The target is the putative regulatory protein Tmel_0100, or possibly one domain of it: MFGLINIGFGNVIAGDRIVAIVNPESAPLKRLKEDAKEEGKLIDATYGRKTRAILISDSNHIILSAIQPETIAQRFMQSFFEIEEQLERIRRKG

The starting binder is a nanobody, numbered sequentially along its chain: DVQLQASGGGSVQAGGSLRLSCVASQNVFNGIGAGWYRQVPGSQRERVALIVATVLYYAGSVEGRFTISRDNAKNSIYLQMNNLKPEDSAVYYCRAIARGDYWGQGTQVTVSS

The two are predicted to dock like this:
Amino acid sequence: MFGLINIGFGNVIAGDRIVAIVNPESAPLKRLKEDAKEEGKLIDATYGRKTRAILISDSNHIILSAIQPETIAQRFMQSFFEIEEQLERIRRKG
Amino acid sequence: DVQLQASGGGSVQAGGSLRLSCVASQNVFNGIGAGWYRQVPGSQRERVALIVATVLYYAGSVEGRFTISRDNAKNSIYLQMNNLKPEDSAVYYCRAIARGDYWGQGTQVTVSS
């Protein structure tokens, strides 16, 4: 299991390939989007809604989400807790 | 074959500090997640501090006092423990979940009044 994280509108990402989750109130959002788009590395998962979070992958893809950074971070942690539980069940049965 | 070696435990008076270290024989701290757990005899092992990708977690009882960190160049994670309390006394275990589920052997922390 890859720890897939829901980032809105039915889109999921591989959580272990994300290196940063940032707030788009940073001044360079427009430039960041333009640069990523030119390189074919922009993934817009907002469905036209306001960008609330920017996820940066280890391949330098820029992923836009309409879900707040705090909510995405909570989803990362919940996914990890589920993995912990699965591992405890395997250990108990083995 | 991955081994995690925990160290840095010991005895300290309340209000003191300790720094735990966990070194891995291979690069496993960039996986799904890693962190520190603790256990007192007769109780279940509990989460203390975790790094999951770039997201940090702290148990409510240690937040503001403990800090987890990672140094990937040294295949290590650390736990800085400040303002220690007697209820922090436990065996502390490091763990990495990557391609496998790896645990350290534990290091004892004893905080006296």

Every structure and binding effect below is a model's informed guess, not a measurement.

Round 1 mutates the binder's CDR2: L to T at position 50 and Y to L at position 57. L50 rests on target F80, and Y57 on target M77 and F81. What is the predicted consequence for binding?

Result: Binding becomes much weaker, so the starting design remains the template, the best design so far. No reliable pose emerges. Both side chains shrink, probably leaving these hydrophobic target residues poorly covered.

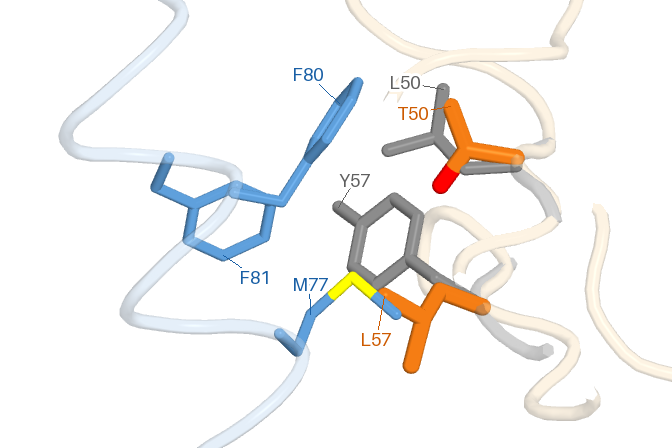
Y57L and L50T overlaid on the template's pose by target M77, F80 and F81, with old side chains gray, new ones orange and the target blue. In every panel, a dashed line is a polar contact in that particular model; the text follows the consensus of the predictions, so the two can differ.

Round 2 changes A to M at position 53, against target F76, and R to G at position 95, a CDR3 residue salt-bridged to target E84. Does the modelled complex tighten or loosen?

Result: It loosens greatly, and the template stays. The model cannot place the binder confidently. Glycine cannot form the salt bridge, a plausible cause, though M53 may contribute.

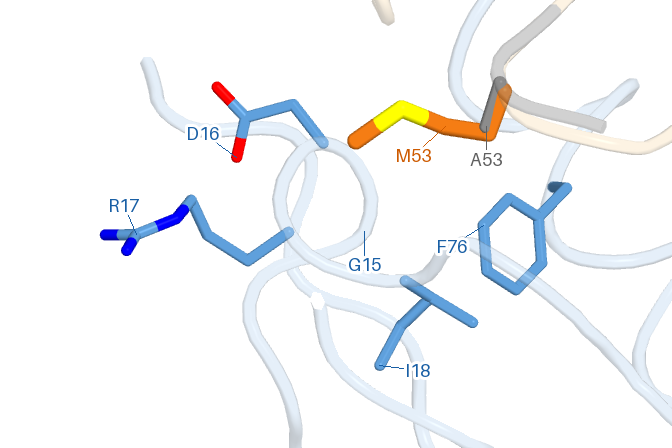
A53M overlaid on the template's pose near target D16, I18 and F76.

Round 3 changes G to M at position 33, in CDR1, and V to Y at position 55. G33 grazes target F80, while V55 contacts target A73, F76 and M77. Is predicted binding increased, decreased or unchanged?

Result: Decreased, and the template stays. M33 reaches target F80 and Y55 meets target Q74 and M77, but the binder shifts, pulling its I32 and L50 off that phenylalanine. The added bulk may not fit.

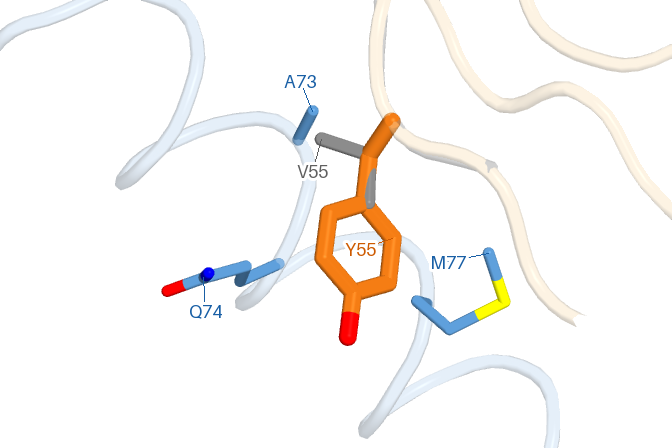
V55Y by target A73, Q74 and M77, with the old binder overlaid on the new pose.

Round 4 changes I to M at position 32, which touches target F80 and I83, and R to Y at position 95, the partner of target E84. Would predicted binding suffer?

Result: Yes, severely, and the template stays. In a shifted pose, M32 moves to target I18, V19, I21 and F76, and Y95 lies on target F80. Aromatic packing seems a poor substitute for the charge pair.

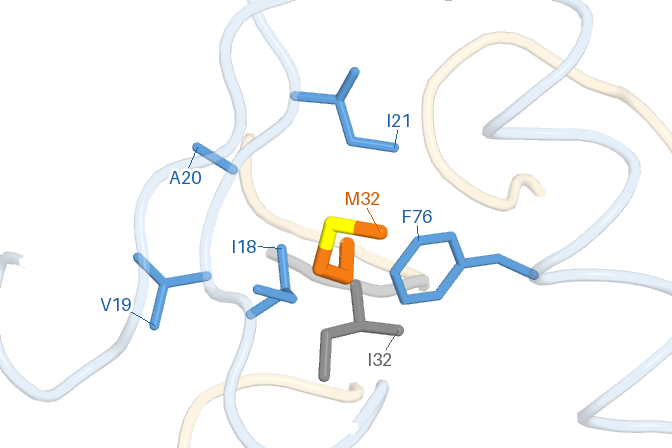
I32M by target I18, V19, I21 and F76, with the old binder overlaid on the new pose.

Round 5 changes T to Y at position 54, against target V19, and Y to E at position 57, against target M77 and F81. What is the net predicted effect on binding?

Result: A net loss, and the template stays. Y54 hydrogen-bonds to the backbone of target P69 and E70 as the binder shifts. E57 keeps the tyrosine's neighbors, but its charge probably suits them poorly.

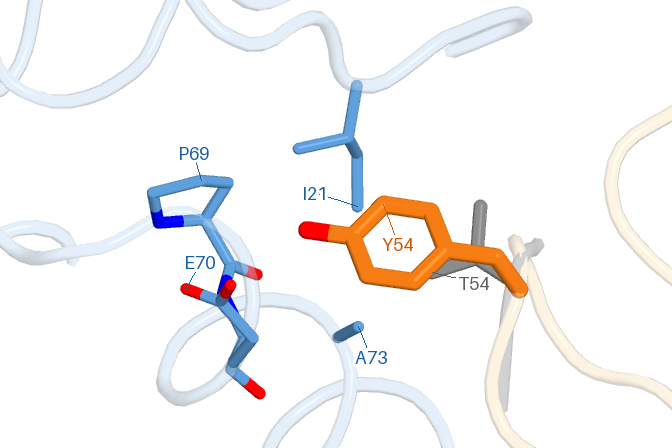
T54Y by target P69 and E70, with the old binder overlaid on the new pose.

Round 6 changes A to R at position 53 and T to M at position 54, which touch target F76 and V19 respectively. What happens to predicted binding?

Result: It barely changes, and the template stays. R53 adds hydrogen bonds to the backbone of target D16 and I18, and M54 spreads over target I18, V19 and I21. The cost of immobilizing two flexible side chains may cancel these gains.

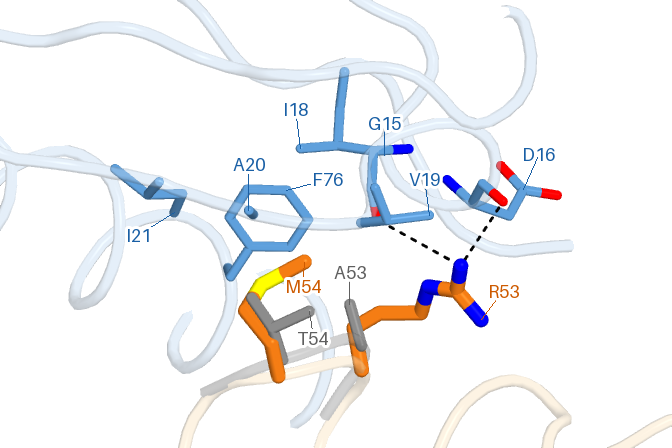
A53R and T54M by target D16, I18, V19, I21 and F76.

Round 7 changes G to T at position 33, at the edge of target F80, and V to L at position 52, on target M77 and F80. Is the modelled complex tighter or looser?

Result: Looser, and the template stays. T33 contacts target F80 and L52 contacts target F2, A73, F76 and M77, but the binder moves and its A53 and T54 lose their partners. Crowding near that first phenylalanine may be responsible.

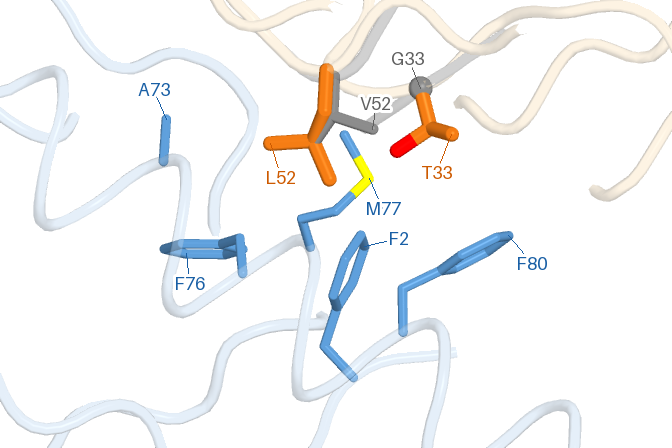
V52L and G33T by target F76, M77 and F80, with the old binder overlaid on the new pose.

Round 8 changes G to Y at position 33, beside target F80, and V to Y at position 55, on target A73, F76 and M77. Does predicted binding rise, fall or hold?

Result: It falls sharply, and the template stays. Y33 touches target F2 and F80, and Y55 hydrogen-bonds to target E70. Binder I32, L50 and V52 all leave target F80, suggesting that the rings push the binder out of place.

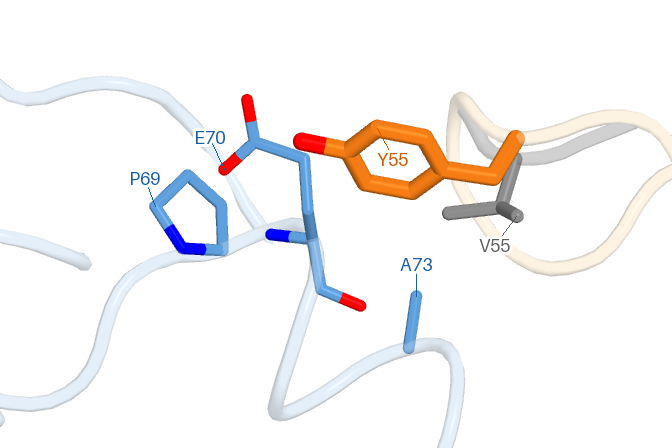
V55Y by target P69, E70 and A73, with the old binder overlaid on the new pose.

Round 9 changes I to V at position 32, on target F80 and I83, and L to E at position 56, which skims target M77. Would binding suffer in the model?

Result: Yes, and the template stays. V32 touches target F2 and F76 instead, while E56 remains marginal. The shorter valine may lose useful hydrophobic packing, although the new charge could also matter.

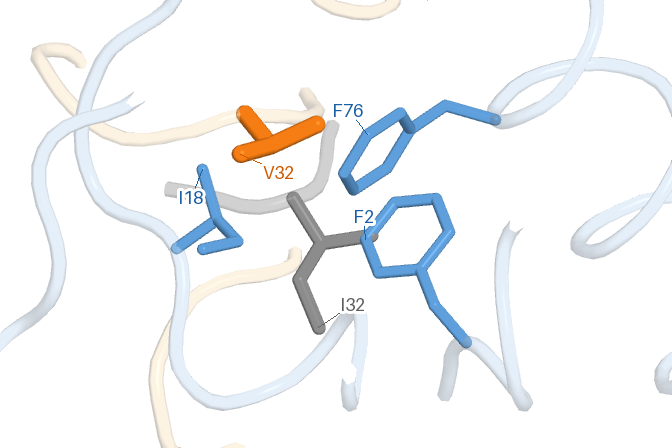
I32V by target F2, I18 and F76, with the old binder overlaid on the new pose.

Round 10 changes A to V at position 53, against target F76, and R to Y at position 95, paired with target E84. What is the net effect on computed binding?

Result: A large loss, and the template stays. The pose shifts, putting V53 on target I21, A73 and F76 and Y95 on target F80. All three variants lacking R95 fare very poorly, which points to the salt bridge, though none isolates it.

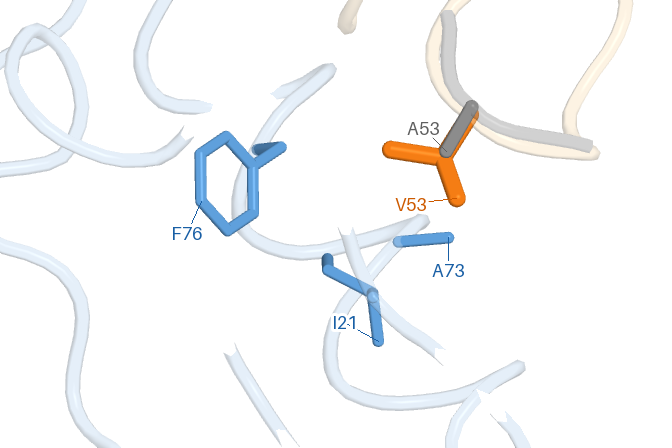
A53V by target I21, A73 and F76, with the old binder overlaid on the new pose.

Round 11 changes V to W at position 52, on target M77 and F80, and V to Y at position 55, on target A73, F76 and M77. What follows for predicted binding?

Result: It becomes far weaker, and the template stays. No dependable pose is found. Two rigid rings probably cannot fit where valines meet the target helix.

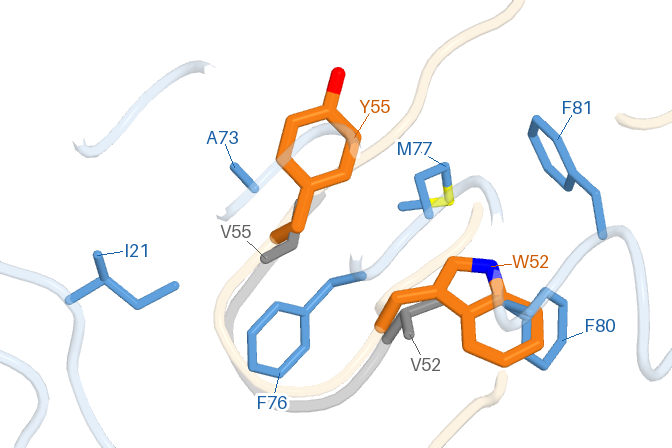
V52W and V55Y overlaid on the template's pose by target A73, F76, M77 and F80.

Round 12 changes V to R at position 52, on target M77 and F80, and T to S at position 54, on target V19. Do these mutations tighten or loosen the modelled complex?

Result: They tighten it, and this variant becomes the template. R52 lies against target F76, hydrogen-bonding to its backbone and to target S79. S54 touches target A20 and bonds to the backbone of target I21. Unlike leucine or tryptophan, arginine offers a flexible stem with a charged tip, while serine may fit closer to the target strand. Either could explain the gain.

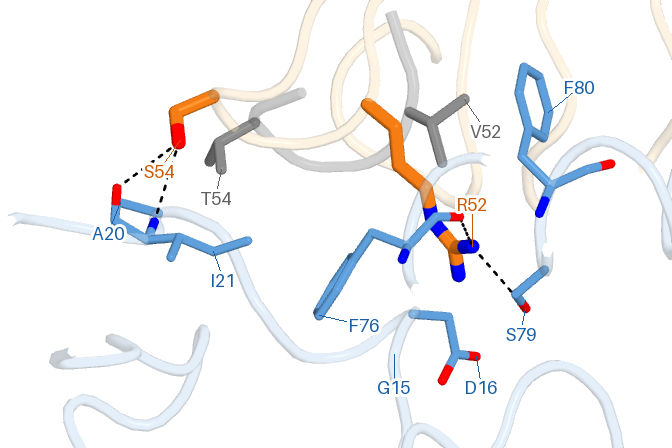
V52R and T54S by target A20, I21, F76, S79 and F80.

Round 13 changes A to S at position 34 and L to Y at position 56, which only brush target F80 and M77 respectively. Is predicted binding increased, decreased or unchanged?

Result: Essentially unchanged, and the template stays. Both new residues remain peripheral, probably explaining why they matter little.

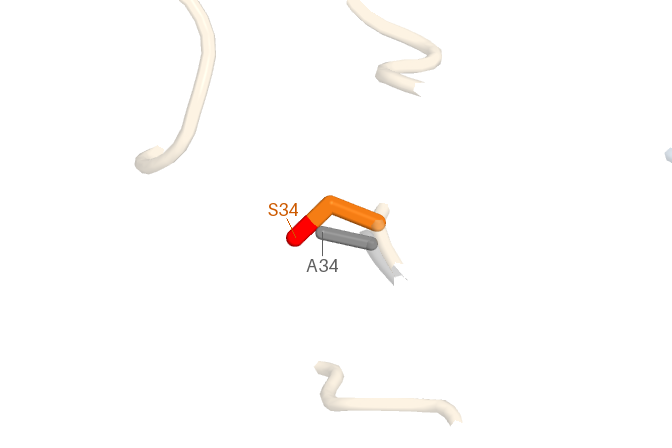
A34S, with no target residue near enough to draw.

Round 14 changes S to N at position 54, which touches target A20 and bonds to the target's I21 backbone, and A to D at position 98, in CDR3 with no lasting target contact. Would predicted binding suffer?

Result: No, it improves, and both mutations join the template. N54 keeps serine's contacts, D98 stays clear of the target, and binder R52 now also touches target G15. These contacts do little to explain the gain.

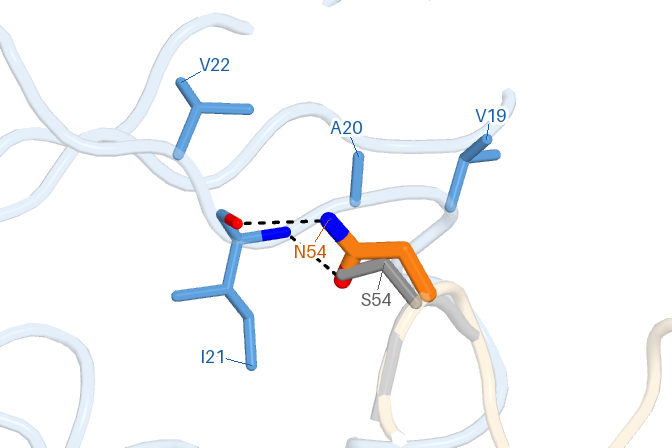
S54N by target V19, A20, I21 and V22.

Round 15 changes I to A at position 51, barely in reach of target F80, and N to Q at position 54, which meets target A20 and the I21 backbone. What is the net predicted effect?

Result: A large loss of binding, and the template stays. Q54 still touches target A20 but loses the hydrogen bond, perhaps because it is too long. A51 makes no steady contact and may support the binder's loop less well.

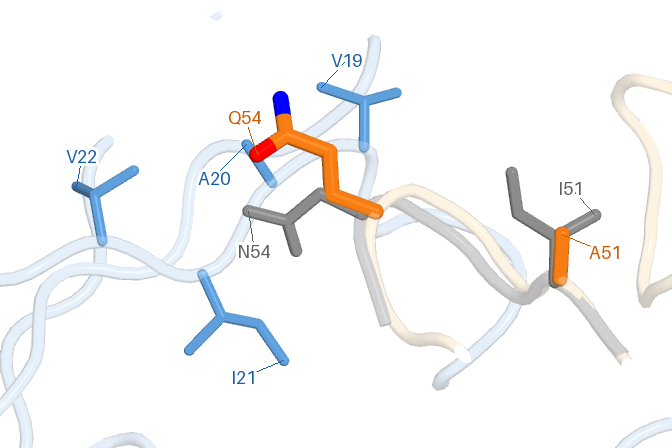
N54Q and I51A by target V19, A20, I21 and V22.

Round 16 changes G to F at position 31, which grazes target D16, and D to E at position 101, which touches target L87 and forms a salt bridge with target R91. What is the consequence for modelled binding?

Result: It weakens, and the template stays. F31 adds no real contact. E101 keeps target L87 but loses the salt bridge, suggesting that length matters as well as charge.

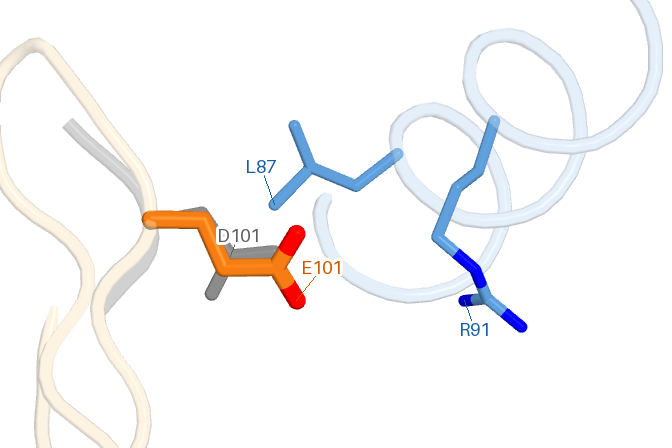
D101E by target L87 and R91.

The best design comes from round 14 and carries R52, N54 and D98. Its interface is confidently modelled, and it is predicted to bind far better than the start: DVQLQASGGGSVQAGGSLRLSCVASQNVFNGIGAGWYRQVPGSQRERVALIRANVLYYAGSVEGRFTISRDNAKNSIYLQMNNLKPEDSAVYYCRAIDRGDYWGQGTQVTVSS

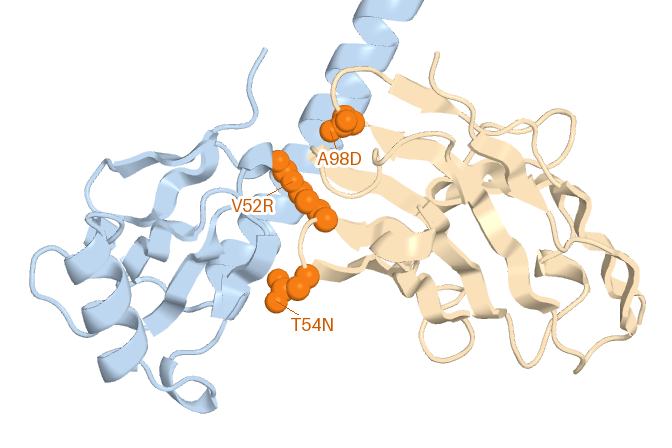
The final complex, with the target pale blue, the binder pale orange and side chains that differ from the start as orange spheres.

The predictions favor covering the target's helical face, especially M77, F80, F81, I83 and L87, with the binder's hydrophobic I32, L50, V55, Y57 and I97. They favor binder R47 and R95 paired with target E84, aided by a hydrogen bond from binder Y37, and binder D101 paired with target R91. Binder position 52 does best with an arginine reaching target S79 and the F76 backbone, and position 54 with a short polar side chain bonding to the target's I21 backbone.

They disfavor losing either CDR3 salt bridge, enlarging binder G33, placing large rings at positions 52, 54 or 55, and replacing I32 or Y57. Because the mutations come in pairs, each preference is an inference, and extra contacts alone do not promise better predicted binding.